# Shaping a minibinder against a COQ10 START domain protein

A phenylalanine at the start of a short, aromatic-rich helix marked the binding site on the target, Coenzyme Q-binding protein COQ10 START domain-containing protein. Beside this helix lay strands bearing lysine and arginine.

Target sequence: MPTIHLTTFIQAPPSRVFDLSRSIDLHRKTMSKYGEEAVGGTRMGLMNLHETVTWKARHLGKNRLLKSKITSLKPPVSFIDEMLEGDFKSFKHEHHFKEVANGTLMIDYLHYEVPYGFLGYAVDRFYLKNYLTALLETRNQGIKAYAETDQWKRVLEGIV

Starting 92-residue minibinder: MSKKVKKLLEALKEYLEVLPEGKKSKNAKKVLKRIKKILKKMSEEDVEEMLDLGEKMKDDEEFLRLFAIYYMLAVKFDNEKFYKVIKKRFGN

The two are predicted to dock like this:
């Protein structure tokens, strides 16, 4: 079972990083180059426990839908989202936030399974893992950029 | 092995060989266009034969790479016969 593990240091308080990481509005802004849109469920604001969002994005030349649910939420320490509907066999993203000197260590574990037997394995082996890693890196750099400048206020002001 | 399956494998190998020139290179675009034509002409039986061959050869690293390319291009070109066969075979 493929797992992607990323660690990102962010010079901002854990509560700010935590809330930015579950912001639908920020995700839409940072992932716009991949064509991601929230098209169902909770489509703005912060994702909360048991809430769902349906993402539309263009991957491998086609628009694809991924319905995701927050299955664990422990502010400001961790949350987990899991796929309910989509093109993976399974998809689970753990988000962890550890307070460190002068900031937050944001830790991601993405666990996924690809369908269609040897075809899925082939695509993951030579393409998908690298593609998903790049998507997560883009997301994480967006969170970092907003958290470490005044831009976080545009996302979180009026919510907290 | 059917004539179309053999042609597809040869074209996929050629595509892999020209990719270092870039996906937008003249040679890559030429091979890609030929692959698109082959995929469009393949029957469901041809797709089944490709997948049977893939199951037999899945432990061969070079062959597995050709199948990753096959899958991604079949998806890119929205190949209906490919989707029909994989849904039938894999239950999705």
């Amino acid at each position: 079972m493929p797992t992607i593990h990323l660690t990102t240091f962010i010079q901002a308080p854990p509560s700010r990083v935590f809330d930015l990481s579950r912001s639908i509005d920020l995700h839409r802004k940072t992932m716009s180059k991949y064509g991601e849109e929230a098209v169902g469920g909770t489509r703005m604001g912060l994702m909360n426990l048991h809430e769902t969002v349906t993402w539309k994005a263009r991957h491998l030349g086609k628009n694809r839908l991924l319905k995701s649910k927050i299955t664990s939420l422990k502010p400001p320490v961790s949350f987990i989202d899991e796929m309910l509907e989509g093109d993976f066999k399974s998809f689970k993203h753990e988000h962890h936030f550890k307070e460190v000197a002068n900031g937050t260590l944001m830790i991601d574990y993405l666990h996924y399974e690809v369908p269609y037997g040897f075809l899925g394995y082939a695509v993951d082996r030579f393409y998908l893992k690298n593609y998903l890693t790049a998507l997560l890196e883009t997301r994480n750099q967006g969170i970092k950029a907003y958290a470490e400048t005044d831009q976080w206020k545009r996302v979180l002001e009026g919510i907290v | 092995m059917s004539k179309k399956v053999k042609k597809l494998l040869e074209a996929l190998k050629e595509y892999l060989e020209v990719l270092p020139e870039g996906k937008k290179s003249k040679n890559a675009k030429k091979v890609l266009k030929r692959i698109k034509k082959i995929l469009k002409k393949m029957s469901e039986e041809d797709v089944e034969e490709m997948l049977d061959l893939g199951e037999k050869m899945k432990d061969d690293e070079e062959f597995l790479r050709l199948f990753a390319i096959y899958y991604m291009l079949a998806v890119k070109f929205d190949n209906e016969k490919f989707y029909k066969v994989i849904k039938k075979r894999f239950g999705n």

The binder's fourth helix lay against the target helix running from F118 to Y127, flanked by its third and fifth helices. Every structure here, and every gain, loss or neutral effect, was computed rather than measured. Each design was compared with the best one so far, called the parent sequence.

## E55L

Binder E55, in helix 3, rested against target F118 and was changed to leucine. Predicted binding was greatly reduced. L55 still touched F118, so the contacts did not explain the loss, and the mutation was dropped.

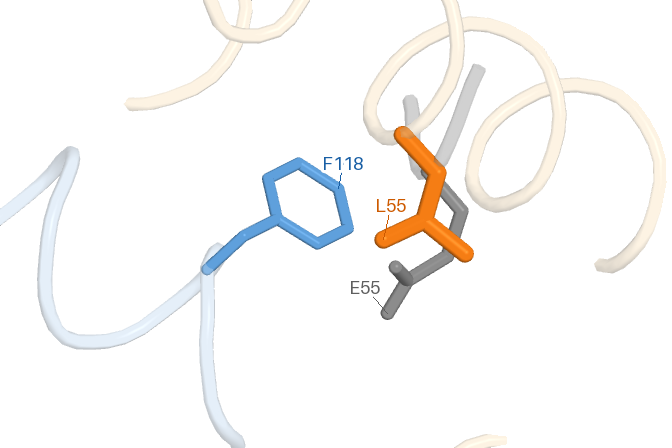
E55L beside target F118, with the old side chain in gray, the new one in orange and the target in blue. The close-ups each come from a single predicted structure, whose polar contacts are dashed; the description keeps to bonds found in a majority of the models.

## A68V

Valine replaced binder A68, which sat in helix 4 against target A122, V123 and F126. This was predicted to weaken binding sharply, and alanine stayed. The complex could not be modelled reliably. Valine's extra methyl groups probably did not fit where the helices came so close.

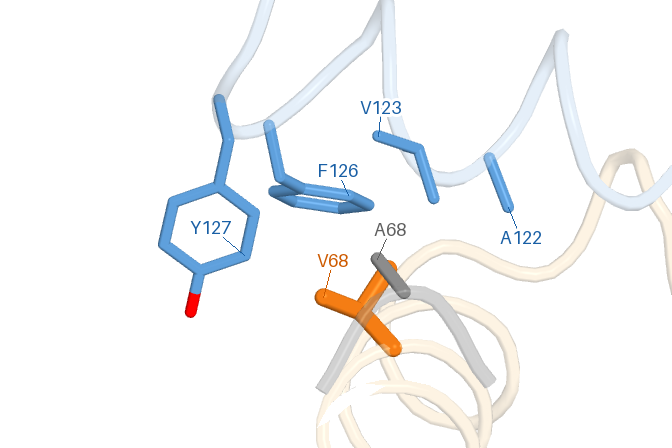
A68V with target A122, V123, F126 and Y127.

## I86V

In helix 5, binder I86 leaned on target Y116 and was shortened to valine. Predicted binding was improved, making this the parent sequence. V86 still met Y116, and binder F90 gained contact with target G117. The smaller side chain may have let helix 5 settle closer to this loop.

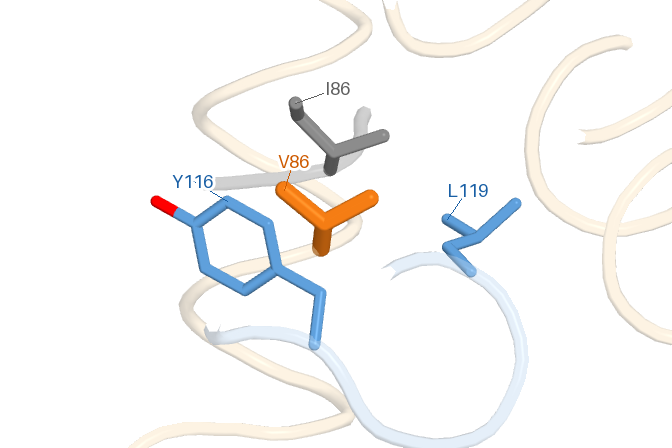
I86V with target Y116 and L119.

## G54A/E55D/R65Y

Binder G54, which grazed target F118, became alanine; E55, against the same ring, became aspartate; and R65, against target F126, became tyrosine. Together they greatly reduced predicted binding and were discarded. No dependable binding geometry emerged, and the loss could not be assigned to one mutation.

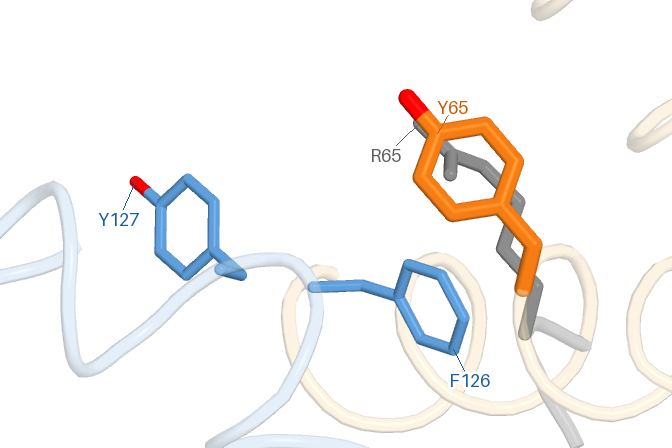
R65Y with target F126 and Y127.

## V86L

Binder V86, in contact with target Y116, was enlarged to leucine. Predicted binding was reduced, so valine remained. L86 still reached Y116, but binder F90 lost target G117 and F118, and binder D78 lost its salt bridge to target K62. Since valine outperformed both larger residues, extra bulk here probably displaced neighboring parts of the binder.

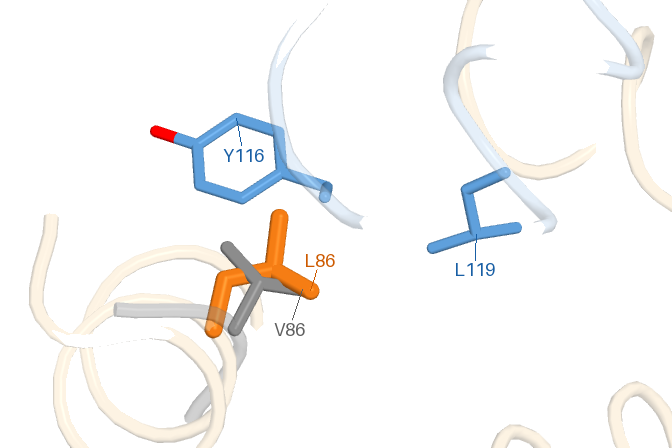
V86L with target Y116 and L119.

## L51F/K76Q/K87R

This design put phenylalanine at binder L51, which touched target L119; glutamine at K76, which skimmed target L60 and K62; and arginine at K87, which lay against target Y116. It was predicted to weaken binding severely and was set aside. Its placement was uncertain. Crowding by the new ring was one possible cause, untested alone.

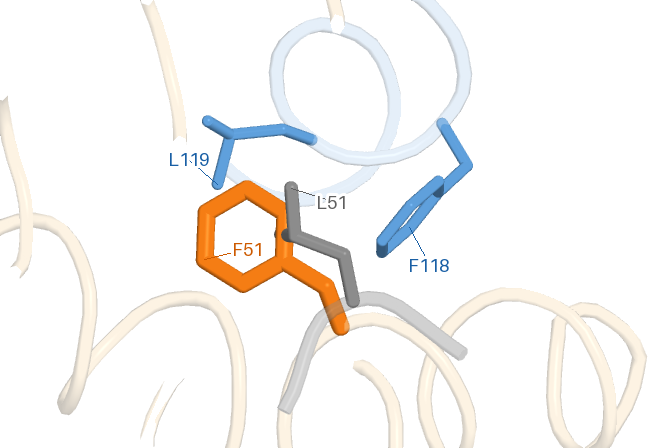
L51F with target F118 and L119.

## K23I/G54D/E55S

Binder K23, a loop residue without lasting target contact, became isoleucine. G54, at the fringe of target F118, became aspartate, and E55, resting on that ring, became serine. Predicted binding was much reduced, and the parent sequence stood. No trustworthy complex was obtained, though a carboxylate at position 54 may have been poorly suited to the nearby hydrophobic surface.

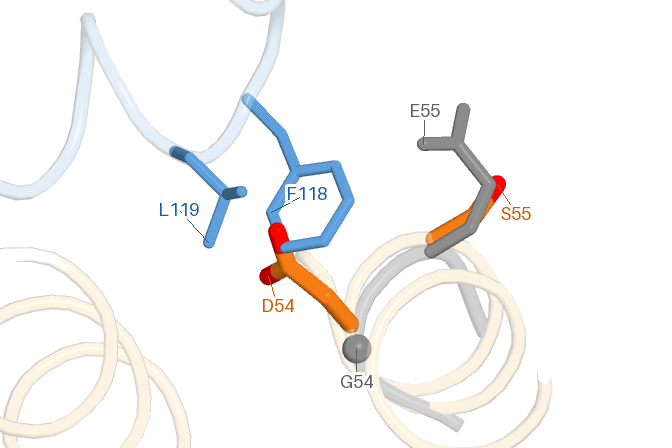
G54D/E55S laid onto the parent sequence's pose, with target F118 and L119.

## V75E

Binder V75, in helix 4, only brushed target R64 and was changed to glutamate. The mutation was predicted to strengthen binding and joined I86V in the parent sequence. E75 formed a salt bridge with that arginine, suggesting that a longer, negatively charged side chain made use of a partner that valine could not.

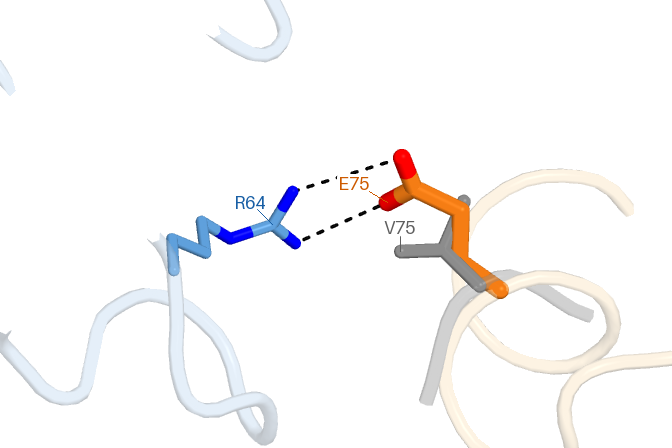
V75E with target R64.

## L16Y

Tyrosine replaced binder L16, a helix 1 residue in marginal contact with target Y127. Predicted binding was essentially unchanged, and the design was not adopted. Y16 scarcely reached Y127 either, so the position was probably too peripheral for useful aromatic packing.

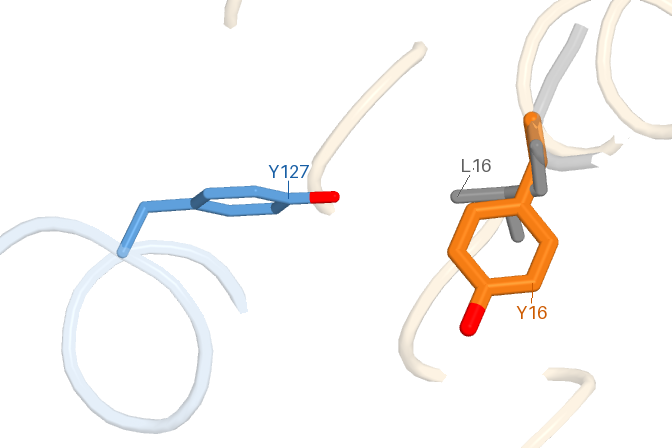
L16Y with target Y127.

## E61F/F67W/E75Y

Binder E61 and E75, salt-bridged to target R125 and R64 respectively, became phenylalanine and tyrosine. F67, against target F118 and L119, became tryptophan. Predicted binding was reduced steeply, and none was kept. The binder could not be placed with confidence. Removing both charge pairs or introducing the bulky indole could have been responsible.

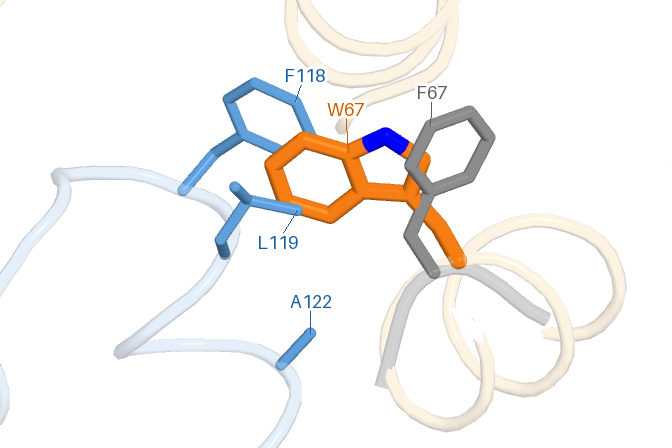
F67W laid onto the parent sequence's pose, with target F118, L119 and A122.

## R65D/A68G/Y71F

Binder R65, against target F126, became aspartate. A68, among target A122, V123 and Y127, became glycine. Y71, spanning target Y116, L119, G120 and V123, became phenylalanine. The combination was predicted to weaken binding greatly and was rejected. Without a reliable structure the cause remained open, although glycine both removes packing surface and tends to destabilize helices.

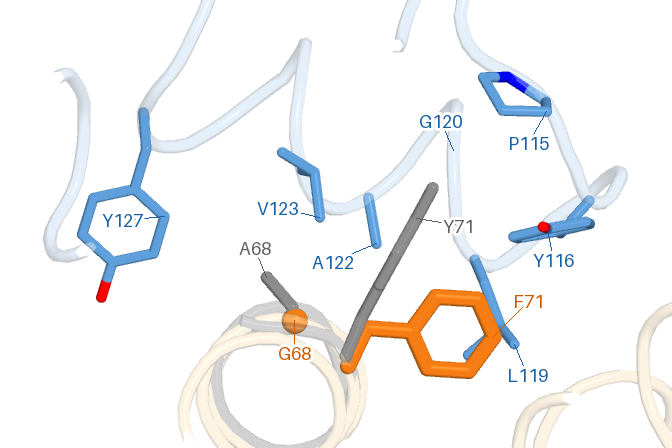
A68G/Y71F laid onto the parent sequence's pose, with target residues including Y116, L119, A122, V123 and Y127.

## E80P

Binder E80, in helix 5, made no persistent target contact and became proline. Predicted binding was about the same, so the parent sequence was retained. P80 also stayed clear of the target, while binder N92 picked up target P115. The proline was perhaps tolerated because it lay near the helix's beginning.

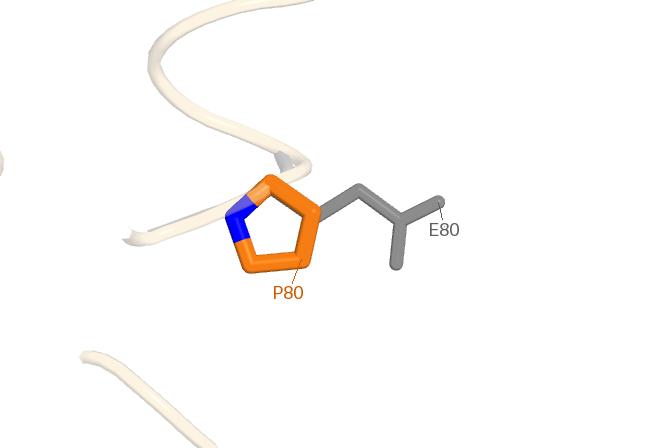
E80P, with no target residue near enough to draw.

## L16Y/N27K/M72L

Binder L16, at the edge of target Y127, became tyrosine; N27, away from the interface in helix 2, became lysine; and M72, against target V123 and Y127, became leucine. Predicted binding was improved, and all three entered the parent sequence.

Neither Y16 nor K27 steadily contacted the target, whereas L72, in helix 4, kept methionine's partners and added target L60. Branched leucine may have filled this hydrophobic space better, but M72L was never tested alone.

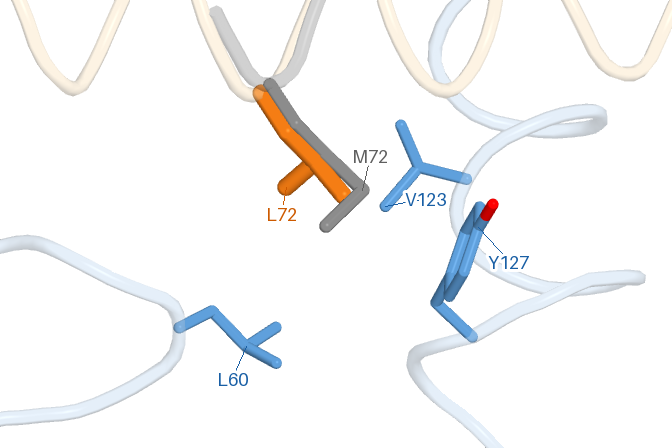
M72L with target L60, V123 and Y127.

## F67V/A68T/K87R

Binder F67, against target F118 and L119, became valine. A68, surrounded by target A122, V123, F126 and Y127, became threonine. K87, on target Y116, became arginine. Predicted binding was heavily reduced, and the design was dropped.

V67 hardly reached its former partners, T68 hydrogen-bonded to the target's A122 backbone but left Y127, and R87 stayed on Y116. Binder I69 lost target Y127, and Y71 lost target V114 and G120, although E61 and F90 gained target F126 and L119 respectively. Poorer central packing probably outweighed the additions.

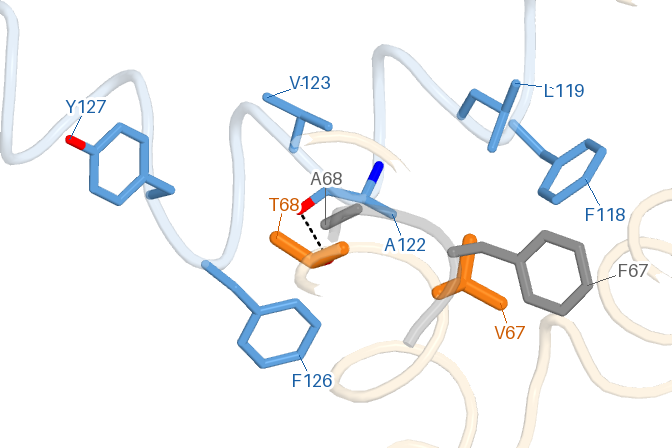
F67V/A68T with target F118, L119, A122, V123, F126 and Y127.

## Y71F/E75V/V86I

Binder Y71, touching target V114, Y116, L119, G120 and V123, became phenylalanine. E75, paired with target R64, reverted to valine, and V86, on target Y116, to isoleucine. These mutations were predicted to weaken binding greatly and were not kept.

F71 lost V114 and G120, V75 could not form the salt bridge, and I86 still touched Y116. Binder A68 and I69 also parted from target Y127. Undoing two earlier gains likely contributed, leaving the role of tyrosine's hydroxyl unresolved.

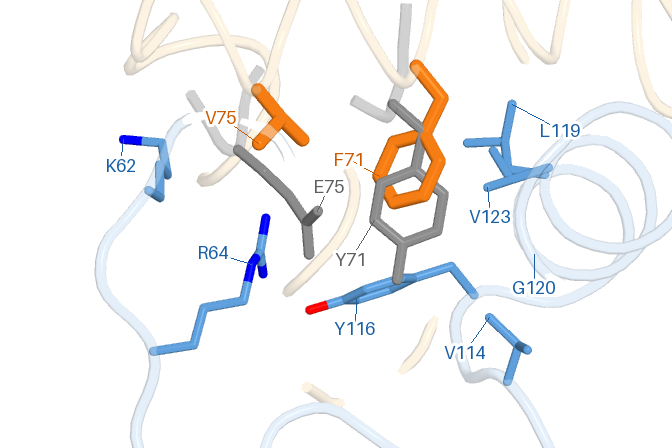
Y71F/E75V with target residues including K62, R64, V114, Y116 and G120.

## The final design: L16Y/N27K/M72L/V75E/I86V

The best design had a confidently modelled interface, and its predicted binding was greatly improved over the start.

Final sequence: MSKKVKKLLEALKEYYEVLPEGKKSKKAKKVLKRIKKILKKMSEEDVEEMLDLGEKMKDDEEFLRLFAIYYLLAEKFDNEKFYKVVKKRFGN

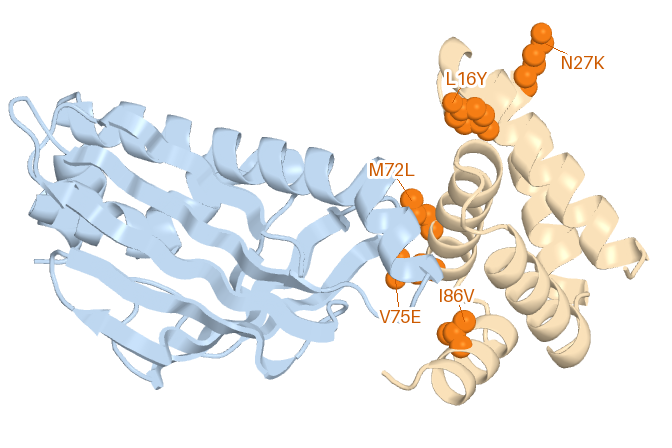
The final complex, with the target in pale blue, the binder in pale orange and side chains that differ from the start as orange spheres.

## What this target wants from a binder

The predictions favored a closely fitted hydrophobic face on binder helix 4: aromatic F67 and Y71 around target L119, small A68 against target A122 and V123, and L72 reaching target L60. Around it they favored acidic residues, with binder E61, E75 and D78 meeting target R125, R64 and K62 respectively, though only E75 was tested alone. On the flanks, compact V86 suited target Y116, F90 covered the adjoining G117 and F118, and glutamate was preferred to leucine at binder position 55.

They disfavored extra bulk at binder positions 68 and 86, as well as combinations that resized F67, replaced Y71 or removed salt bridges. Added hydrophobicity alone was no guarantee of better predicted binding; size and charge appeared to need matching to each spot.